Mutating an antibody Fv against a nitrate/nitrite response regulator

The site on this nitrate/nitrite response regulator protein from Gammaproteobacteria posed a problem of mixed chemistry. A helix bearing both polar and aliphatic side chains lay beside acidic loops and a strand carrying a lysine. An antibody had to cover that surface while replacing the hydrogen bonds its polar groups would otherwise make with water. All structures and changes in binding described here came from computation, not from measurement.

Target sequence: MQEKLKVLLIDDHPLMRRGIKQLIELEENFEVIADVGSGAEGISVALQTSPDLIILDLNMKGLSGLDTLRGLRAEEVDARIAILTVSDAKNDILL

Starting Fv: VH: QVQLLQSGAELVRPGSSVKISCKASGYSFTSSFMHWVKQRPGQGLEWIGQIDPKRGRTHYNGNFRDKATLTADKSSSTAYMHLSSLTSEDSAVYFCARFNSPRLAFDYWGQGTLVTVSA VL: DIQMTQSPASLSVSVGETVTITCRASENIGIYLIWYQQKQGKSPQLLVYAADNLADGVPSRFSGSGSGTQYSLKINSLQSEDFGSYYCQHGKTVSSTFGAGTKLEIK

This is the structural model for those sequences.
Amino acid sequence: MQEKLKVLLIDDHPLMRRGIKQLIELEENFEVIADVGSGAEGISVALQTSPDLIILDLNMKGLSGLDTLRGLRAEEVDARIAILTVSDAKNDILL
Amino acid sequence: QVQLLQSGAELVRPGSSVKISCKASGYSFTSSFMHWVKQRPGQGLEWIGQIDPKRGRTHYNGNFRDKATLTADKSSSTAYMHLSSLTSEDSAVYFCARFNSPRLAFDYWGQGTLVTVSA
Amino acid sequence: DIQMTQSPASLSVSVGETVTITCRASENIGIYLIWYQQKQGKSPQLLVYAADNLADGVPSRFSGSGSGTQYSLKINSLQSEDFGSYYCQHGKTVSSTFGAGTKLEIK
């Protein structure tokens, strides 16, 4: 039985979020277990599901992305966190 | 087929302890969090806590932090809840429930374990 | 924390009637509202998740609605197998709470 890597996607742009989810799910080794539109939702889901990888958009409503990263660190979430930027979204996903 | 099979009913005295088991089958035990819920007779549902069976990390309802201890055994695909210092207030049916990540809800429940605390 | 106020506490109805059960949250919980059905002597079963999505196998006579702090579960054309207890739950935070429940009885 091969377990897929669990991905949590945190991005307040619905179309971007949908597109990123489709790209990730082209890989049979990954499963997007949740995609959420806010940092608060993201922290809560991370604590309930323990994802292997979190893809986080820092450009959520200004500072909300950085606050989300700080919250994930404060809760000691044991996931790799890939940061989504305007100029390098593909490279950030592959982290 | 996902199944959560709990240990049988317990009749115990005040001040004692009890350990309830919840054996999972039909899915990868470490892929989903296990939750525990209390239901007193004629009353509603009360969330006790959760355990990540892969890492052993727990989170508790504050009302149960000194009452319940959650553990998991990966080799037997079994979650456990230990209840200590039992009183009549602990007489209830206790359920385990699997957390469904995409739905953010409990999609499968154990059959329940009745605990009766009687002098 | 977040309190869930569920009404009515009990309801006596006949087969074929339409029933609405409500749940109010003490703060905005968005779409993170869940409904469970519990038949007498059985475990709860997932009925609705994310406020308005039916779980697999749930008949279309059930529907969930609401947002913010106010949510409803509606059962159209009630069937004999629908009697039992119904509970709402918020899923907004890890420390989750349930409503007190609604007992649905045959008139």

Residues were numbered sequentially along each chain, not by an antibody numbering scheme. Each variant was made from, and compared with, the best design so far, called the template.

Variant 1. Heavy-chain R55H + light-chain K92Q scored below the template. In CDR-H2, Arg55 had hydrogen-bonded to and packed against target Ser50 and formed a salt bridge with target Asp78. In CDR-L3, Lys92 had bonded to target Ser44 through its backbone. The variant could not be placed reliably. Histidine lacks arginine's reach and steady charge, a plausible cost, but the two mutations were not separated.

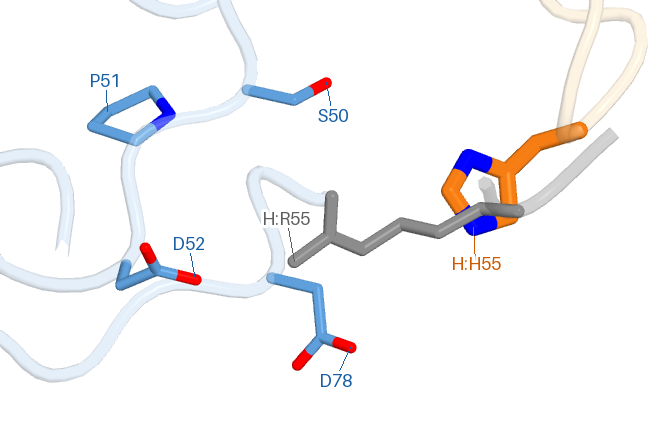
Heavy-chain R55H near target Ser50, Asp52 and Asp78, with the old side chain in gray, the new one in orange and target residues in blue. Dashes in these pictures mark polar contacts in a single prediction; the text follows the consensus of the predictions, so the two can differ.

Variant 2. Heavy-chain S101M + light-chain T93H scored far below the template. Ser101 in CDR-H3 had only grazed target Ile33 and Thr49, as Thr93 in CDR-L3 had grazed target Ser44 and Gln48. No dependable binding mode emerged. Both replacements were larger, so crowding at either position was possible.

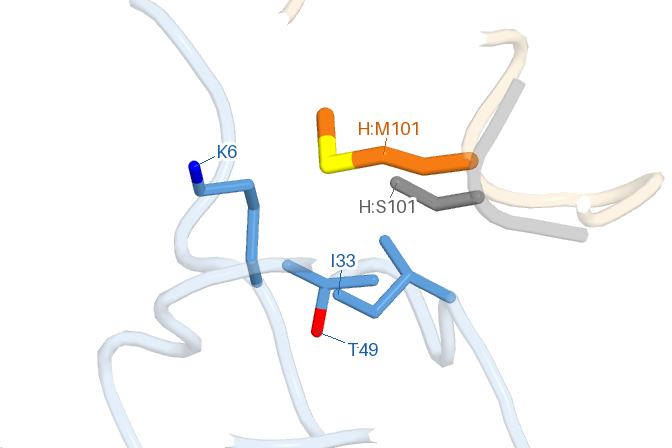
Heavy-chain S101M beside target Lys6, Ile33 and Thr49.

Variant 3. With heavy-chain Q50F + light-chain V94Y, the design scored far below the template. Gln50 in CDR-H2 had hydrogen-bonded to the backbone of target Leu47, while Val94 in CDR-L3 had rested against target Leu47 and Gln48. Phenylalanine cannot make that bond, and two new rings aimed at the same helix turn may not have fitted, although the modelled complex was too uncertain to tell.

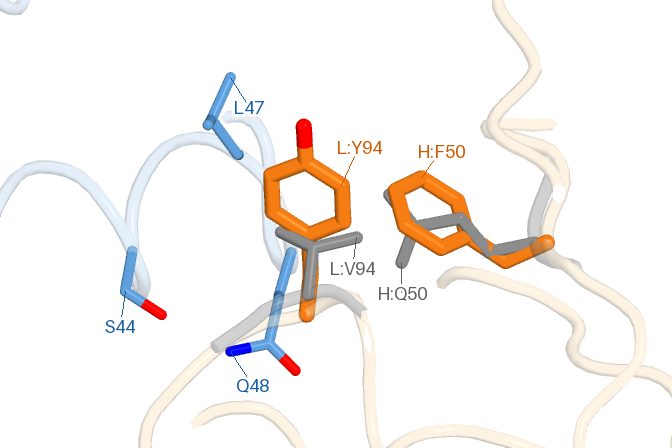
Heavy-chain Q50F + light-chain V94Y, overlaid on the earlier design's pose, with target Ser44, Leu47 and Gln48.

Variant 4. Heavy-chain D52T + F99L scored far below the template. Asp52 in CDR-H2 had hydrogen-bonded to target Ser50, and Phe99 in CDR-H3 had lain against target Gln48 and Thr49. The pair removed a carboxylate and an aromatic ring at once, and without a trustworthy pose the loss could not be assigned to either.

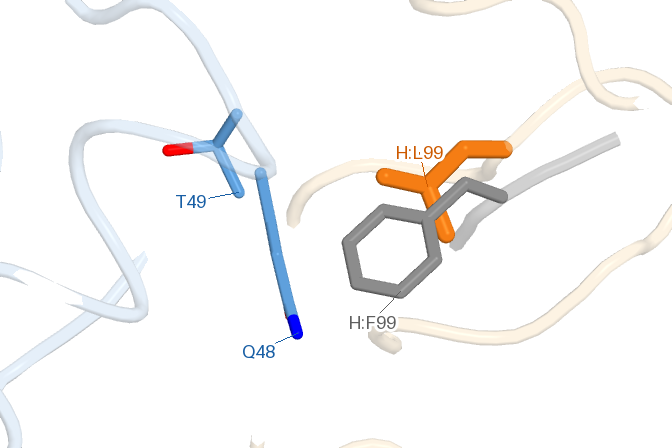
Heavy-chain F99L next to target Gln48 and Thr49.

Variant 5. The pair heavy-chain S28T + light-chain Y32K scored below the template. Ser28 in CDR-H1 had hydrogen-bonded to target Glu3, and Tyr32 in CDR-L1 had both bonded to and packed on target Glu41. Lysine might seem a natural partner for glutamate, but no convincing complex was predicted. A flexible chain may have been a poor substitute for a ring, though the heavy-chain mutation could also have contributed.

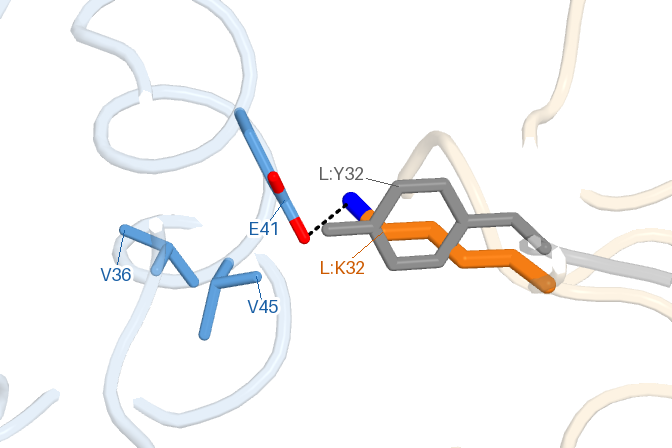
Light-chain Y32K with target Val36, Glu41 and Val45.

Variant 6. Heavy-chain R57A, made alone, scored below the template. Arg57 had reached from CDR-H2 to hydrogen-bond with the backbone of target Glu75 and Glu76. The variant's pose was unresolved, but alanine has neither the length nor the donors for those bonds, and it offers no positive charge to this acidic loop.

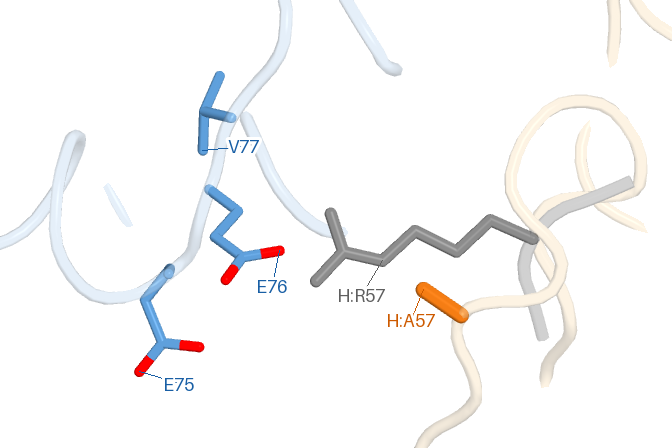
Heavy-chain R57A beside target Glu75, Glu76 and Val77.

Variant 7. Heavy-chain R55V + F99Y scored below the template. Valine could not reproduce the polar links from Arg55 to target Ser50 and Asp78, while tyrosine added a hydroxyl to the ring that had covered target Gln48 and Thr49. Either might have been responsible, and the new contacts remained uncertain.

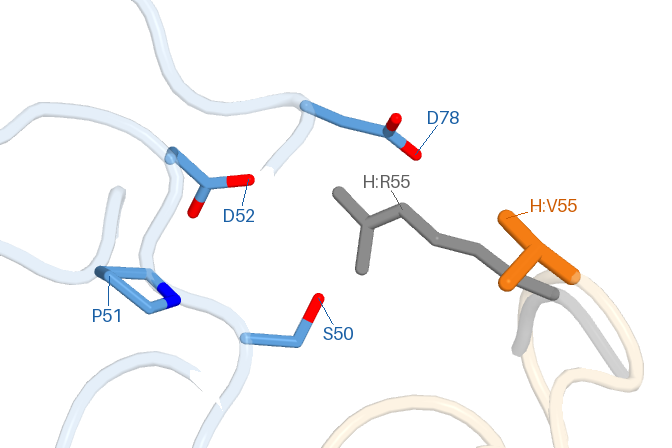
Heavy-chain R55V near target Ser50, Pro51, Asp52 and Asp78.

Variant 8. Heavy-chain S28T + T30V scored about level with the template and was not kept. Ser28 had bonded to target Glu3, which Thr30 barely reached, and neither replacement kept a steady contact with the target. This edge of CDR-H1 therefore appeared to contribute little, which made light-chain Y32K the likelier liability in variant 5.

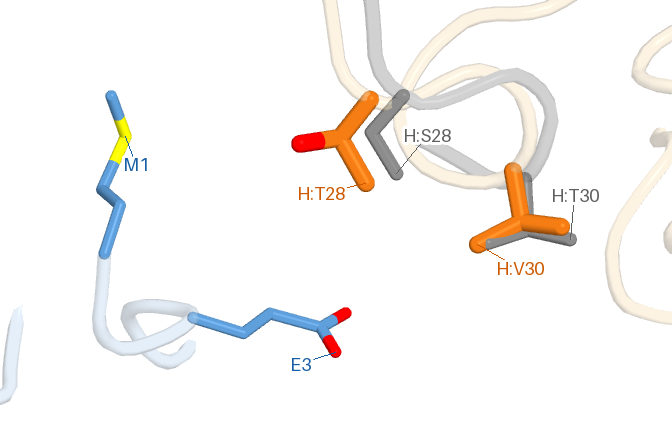
Heavy-chain S28T + T30V with target Met1 and Glu3.

Variant 9. Light-chain G91P scored below the template. Gly91 in CDR-L3 had only brushed target Ser44 and Gln48, and the variant had no well-defined pose, so contacts did not explain the drop. Proline restricts the backbone and removes its amide hydrogen, which may have disturbed the loop.

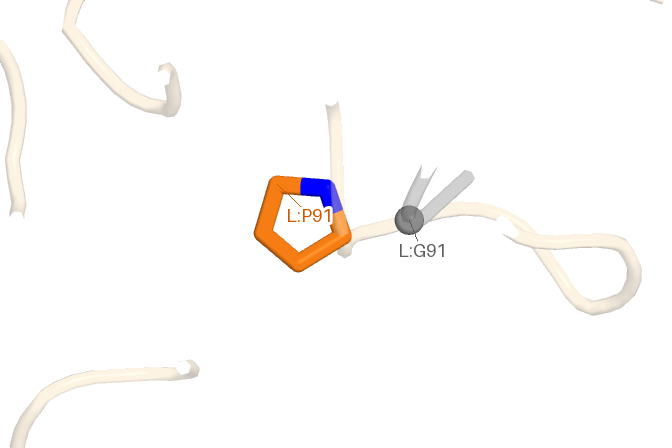
Light-chain G91P, with no target residue near enough to be drawn.

Variant 10. On its own, light-chain Y32L scored below the template. Tyr32 had given target Glu41 both a packing surface and a hydrogen bond. The model did not settle on a binding mode, but leucine can offer only the packing, suggesting that a purely hydrophobic group suited this carboxylate poorly.

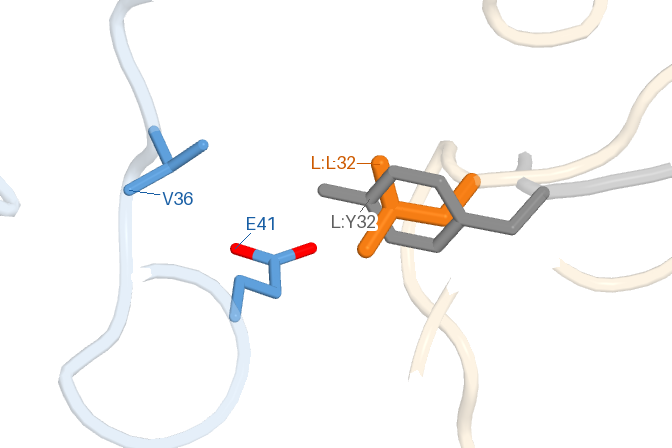
Light-chain Y32L beside target Val36 and Glu41.

Variant 11. Heavy-chain R57M + S101L scored far below the template, again with no reliable placement. Methionine kept much of the length of Arg57 but not its donors for the backbone of target Glu75 and Glu76. Leucine added nonpolar bulk where Ser101 had skimmed target Ile33 and Thr49. The fall exceeded that for R57A, hinting at a cost from Leu101 without isolating it.

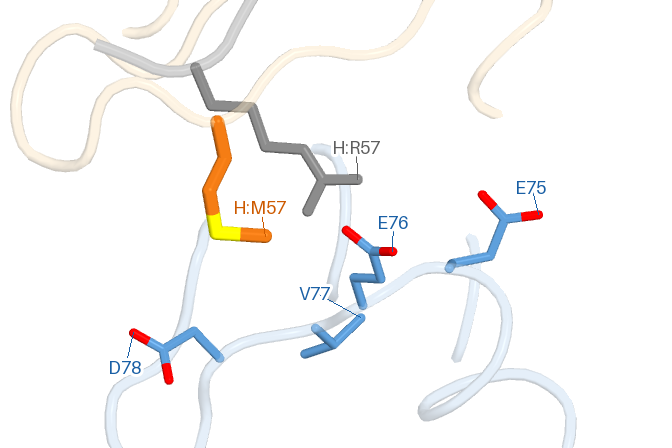
Heavy-chain R57M with target Glu75, Glu76, Val77 and Asp78.

Variant 12. Light-chain Y32H scored about the same as the template, which stayed in place. Like tyrosine, histidine hydrogen-bonded to target Glu41 and packed against it. Set beside the lysine and leucine results, this suggested that the position called for a flat ring with a hydrogen-bond donor.

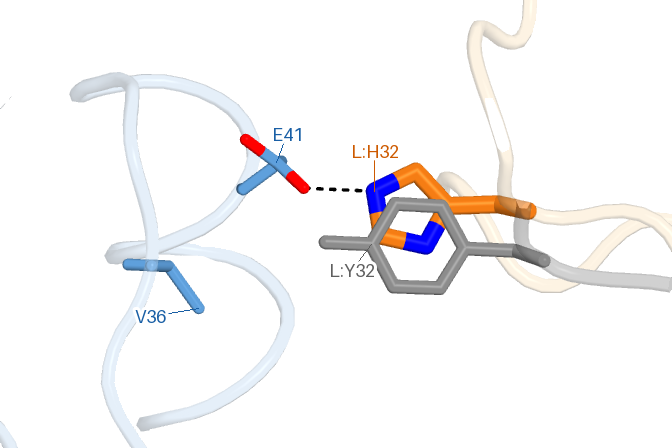
Light-chain Y32H next to target Val36 and Glu41.

Variant 13. Heavy-chain R55H + F99Y scored below the template, and its interface could not be read with confidence. It again altered the residues that had engaged target Ser50 and Asp78, and target Gln48 and Thr49. Every variant lacking Arg55 had fallen short, consistent with a need for a long cation there, but each had carried a second mutation.

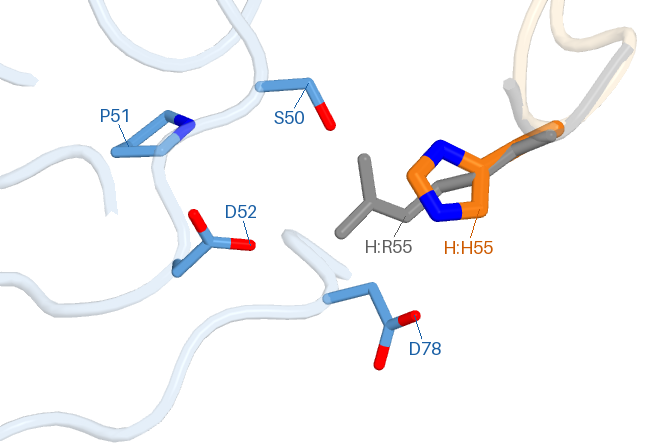
Heavy-chain R55H near target Ser50, Pro51, Asp52 and Asp78.

Variant 14. Heavy-chain S101D scored above the template. Where serine had made only glancing contact with target Ile33 and Thr49, aspartate packed on both and formed a salt bridge with target Lys6. A compact anion apparently suited a spot beside that lysine, for which methionine and leucine had offered no charge. This variant became the template.

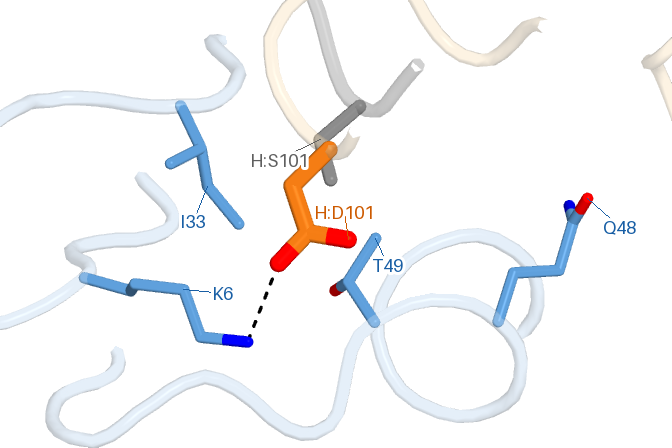
Heavy-chain S101D with target Lys6, Ile33, Gln48 and Thr49.

Variant 15. Light-chain Y32L, now alongside heavy-chain Asp101, scored far below the template. Leucine again removed the donor that had bonded to target Glu41, and the pose was again doubtful. The aspartate in CDR-H3 evidently did not make the light-chain contact dispensable.

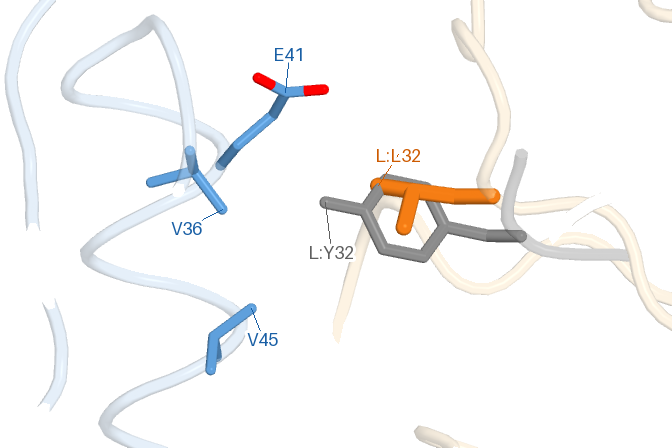
Light-chain Y32L with target Val36, Glu41 and Val45.

Variant 16. Heavy-chain T30S + F99L scored above the template. Ser30 just reached target Glu3, where Thr30 had made no steady contact in this template. Leu99 touched target Gln48 and Thr49 more lightly than phenylalanine had, while heavy-chain Leu104 gained packing on Gln48. CDR-H3 may have settled differently, but these small shifts did not clearly explain the gain or credit either mutation. The result cast suspicion on D52T in variant 4, though the templates differed. Both mutations were carried forward.

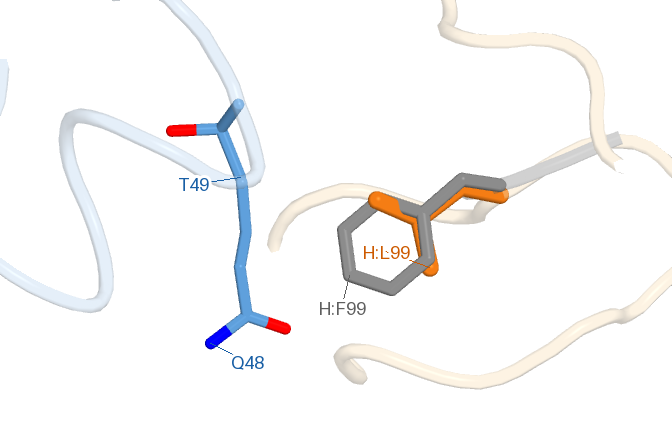
Heavy-chain F99L beside target Gln48 and Thr49.

Variant 17. Heavy-chain F33N scored far above the template and was kept. Phe33 in CDR-H1 had packed over target Gln48, Thr49 and Ser50, whereas asparagine hydrogen-bonded to the Gln48 backbone and to Ser50. An amide probably satisfied polar groups at the helix end that the ring had merely covered. Nearby, heavy-chain Gln50 regained its bond to the target Leu47 backbone. Heavy-chain Asp52 traded its bond to target Ser50 for packing and came close to the like-charged target Asp78, while heavy-chain Arg55 lost its earlier Ser50 bond and Asp78 salt bridge. Predicted binding improved despite these apparent costs.

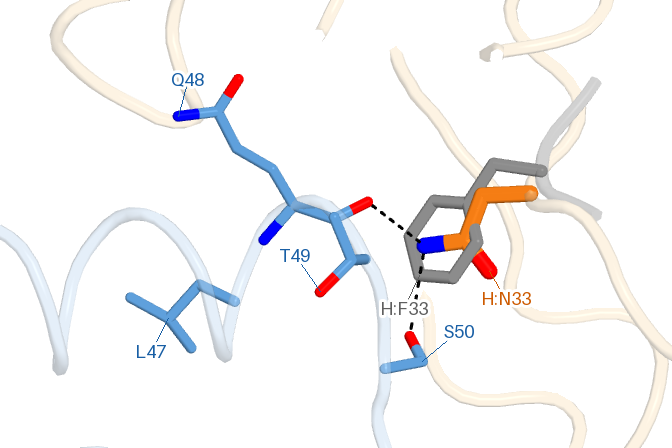
Heavy-chain F33N with target Leu47, Gln48, Thr49 and Ser50.

Variant 17 was the best design overall and scored far above the starting Fv, with a confidently predicted interface. It carried heavy-chain T30S + F33N + F99L + S101D and an unchanged light chain.

Final Fv: VH: QVQLLQSGAELVRPGSSVKISCKASGYSFSSSNMHWVKQRPGQGLEWIGQIDPKRGRTHYNGNFRDKATLTADKSSSTAYMHLSSLTSEDSAVYFCARLNDPRLAFDYWGQGTLVTVSA VL: DIQMTQSPASLSVSVGETVTITCRASENIGIYLIWYQQKQGKSPQLLVYAADNLADGVPSRFSGSGSGTQYSLKINSLQSEDFGSYYCQHGKTVSSTFGAGTKLEIK

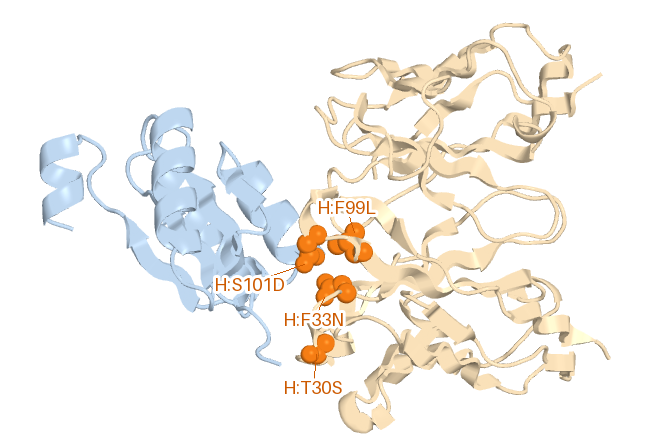
The whole final complex, with the target in pale blue, the Fv in pale orange and side chains that differ from the start as orange spheres.

The predictions favored polar partners around the end of the target helix, from Leu47 to Ser50. Amides at heavy-chain 33 and 50 supplied hydrogen bonds there, while heavy-chain Leu99 and Leu104 and light-chain Val94 supplied aliphatic packing. Light-chain Gly91 and Lys92 bonded through their backbones to target Gln48 and Ser44. Target Lys6 favored a small acid at heavy-chain 101, and target Glu41 a ring with a donor, tyrosine or histidine, at light-chain 32.

The acidic loops appeared to favor long cations in CDR-H2. In the final model, heavy-chain Lys54 and Arg55 formed salt bridges with target Asp52, and heavy-chain Arg57 with target Glu76 and Asp78. The contact with target Glu3 seemed to matter little.

The predictions argued against leucine at light-chain 32, proline at light-chain 91 and truncating heavy-chain Arg57. On the weaker evidence of paired mutations, they also disfavored replacing heavy-chain Arg55 or Asp52, lysine at light-chain 32, nonpolar bulk at heavy-chain 101, and large rings at heavy-chain 50 and light-chain 94.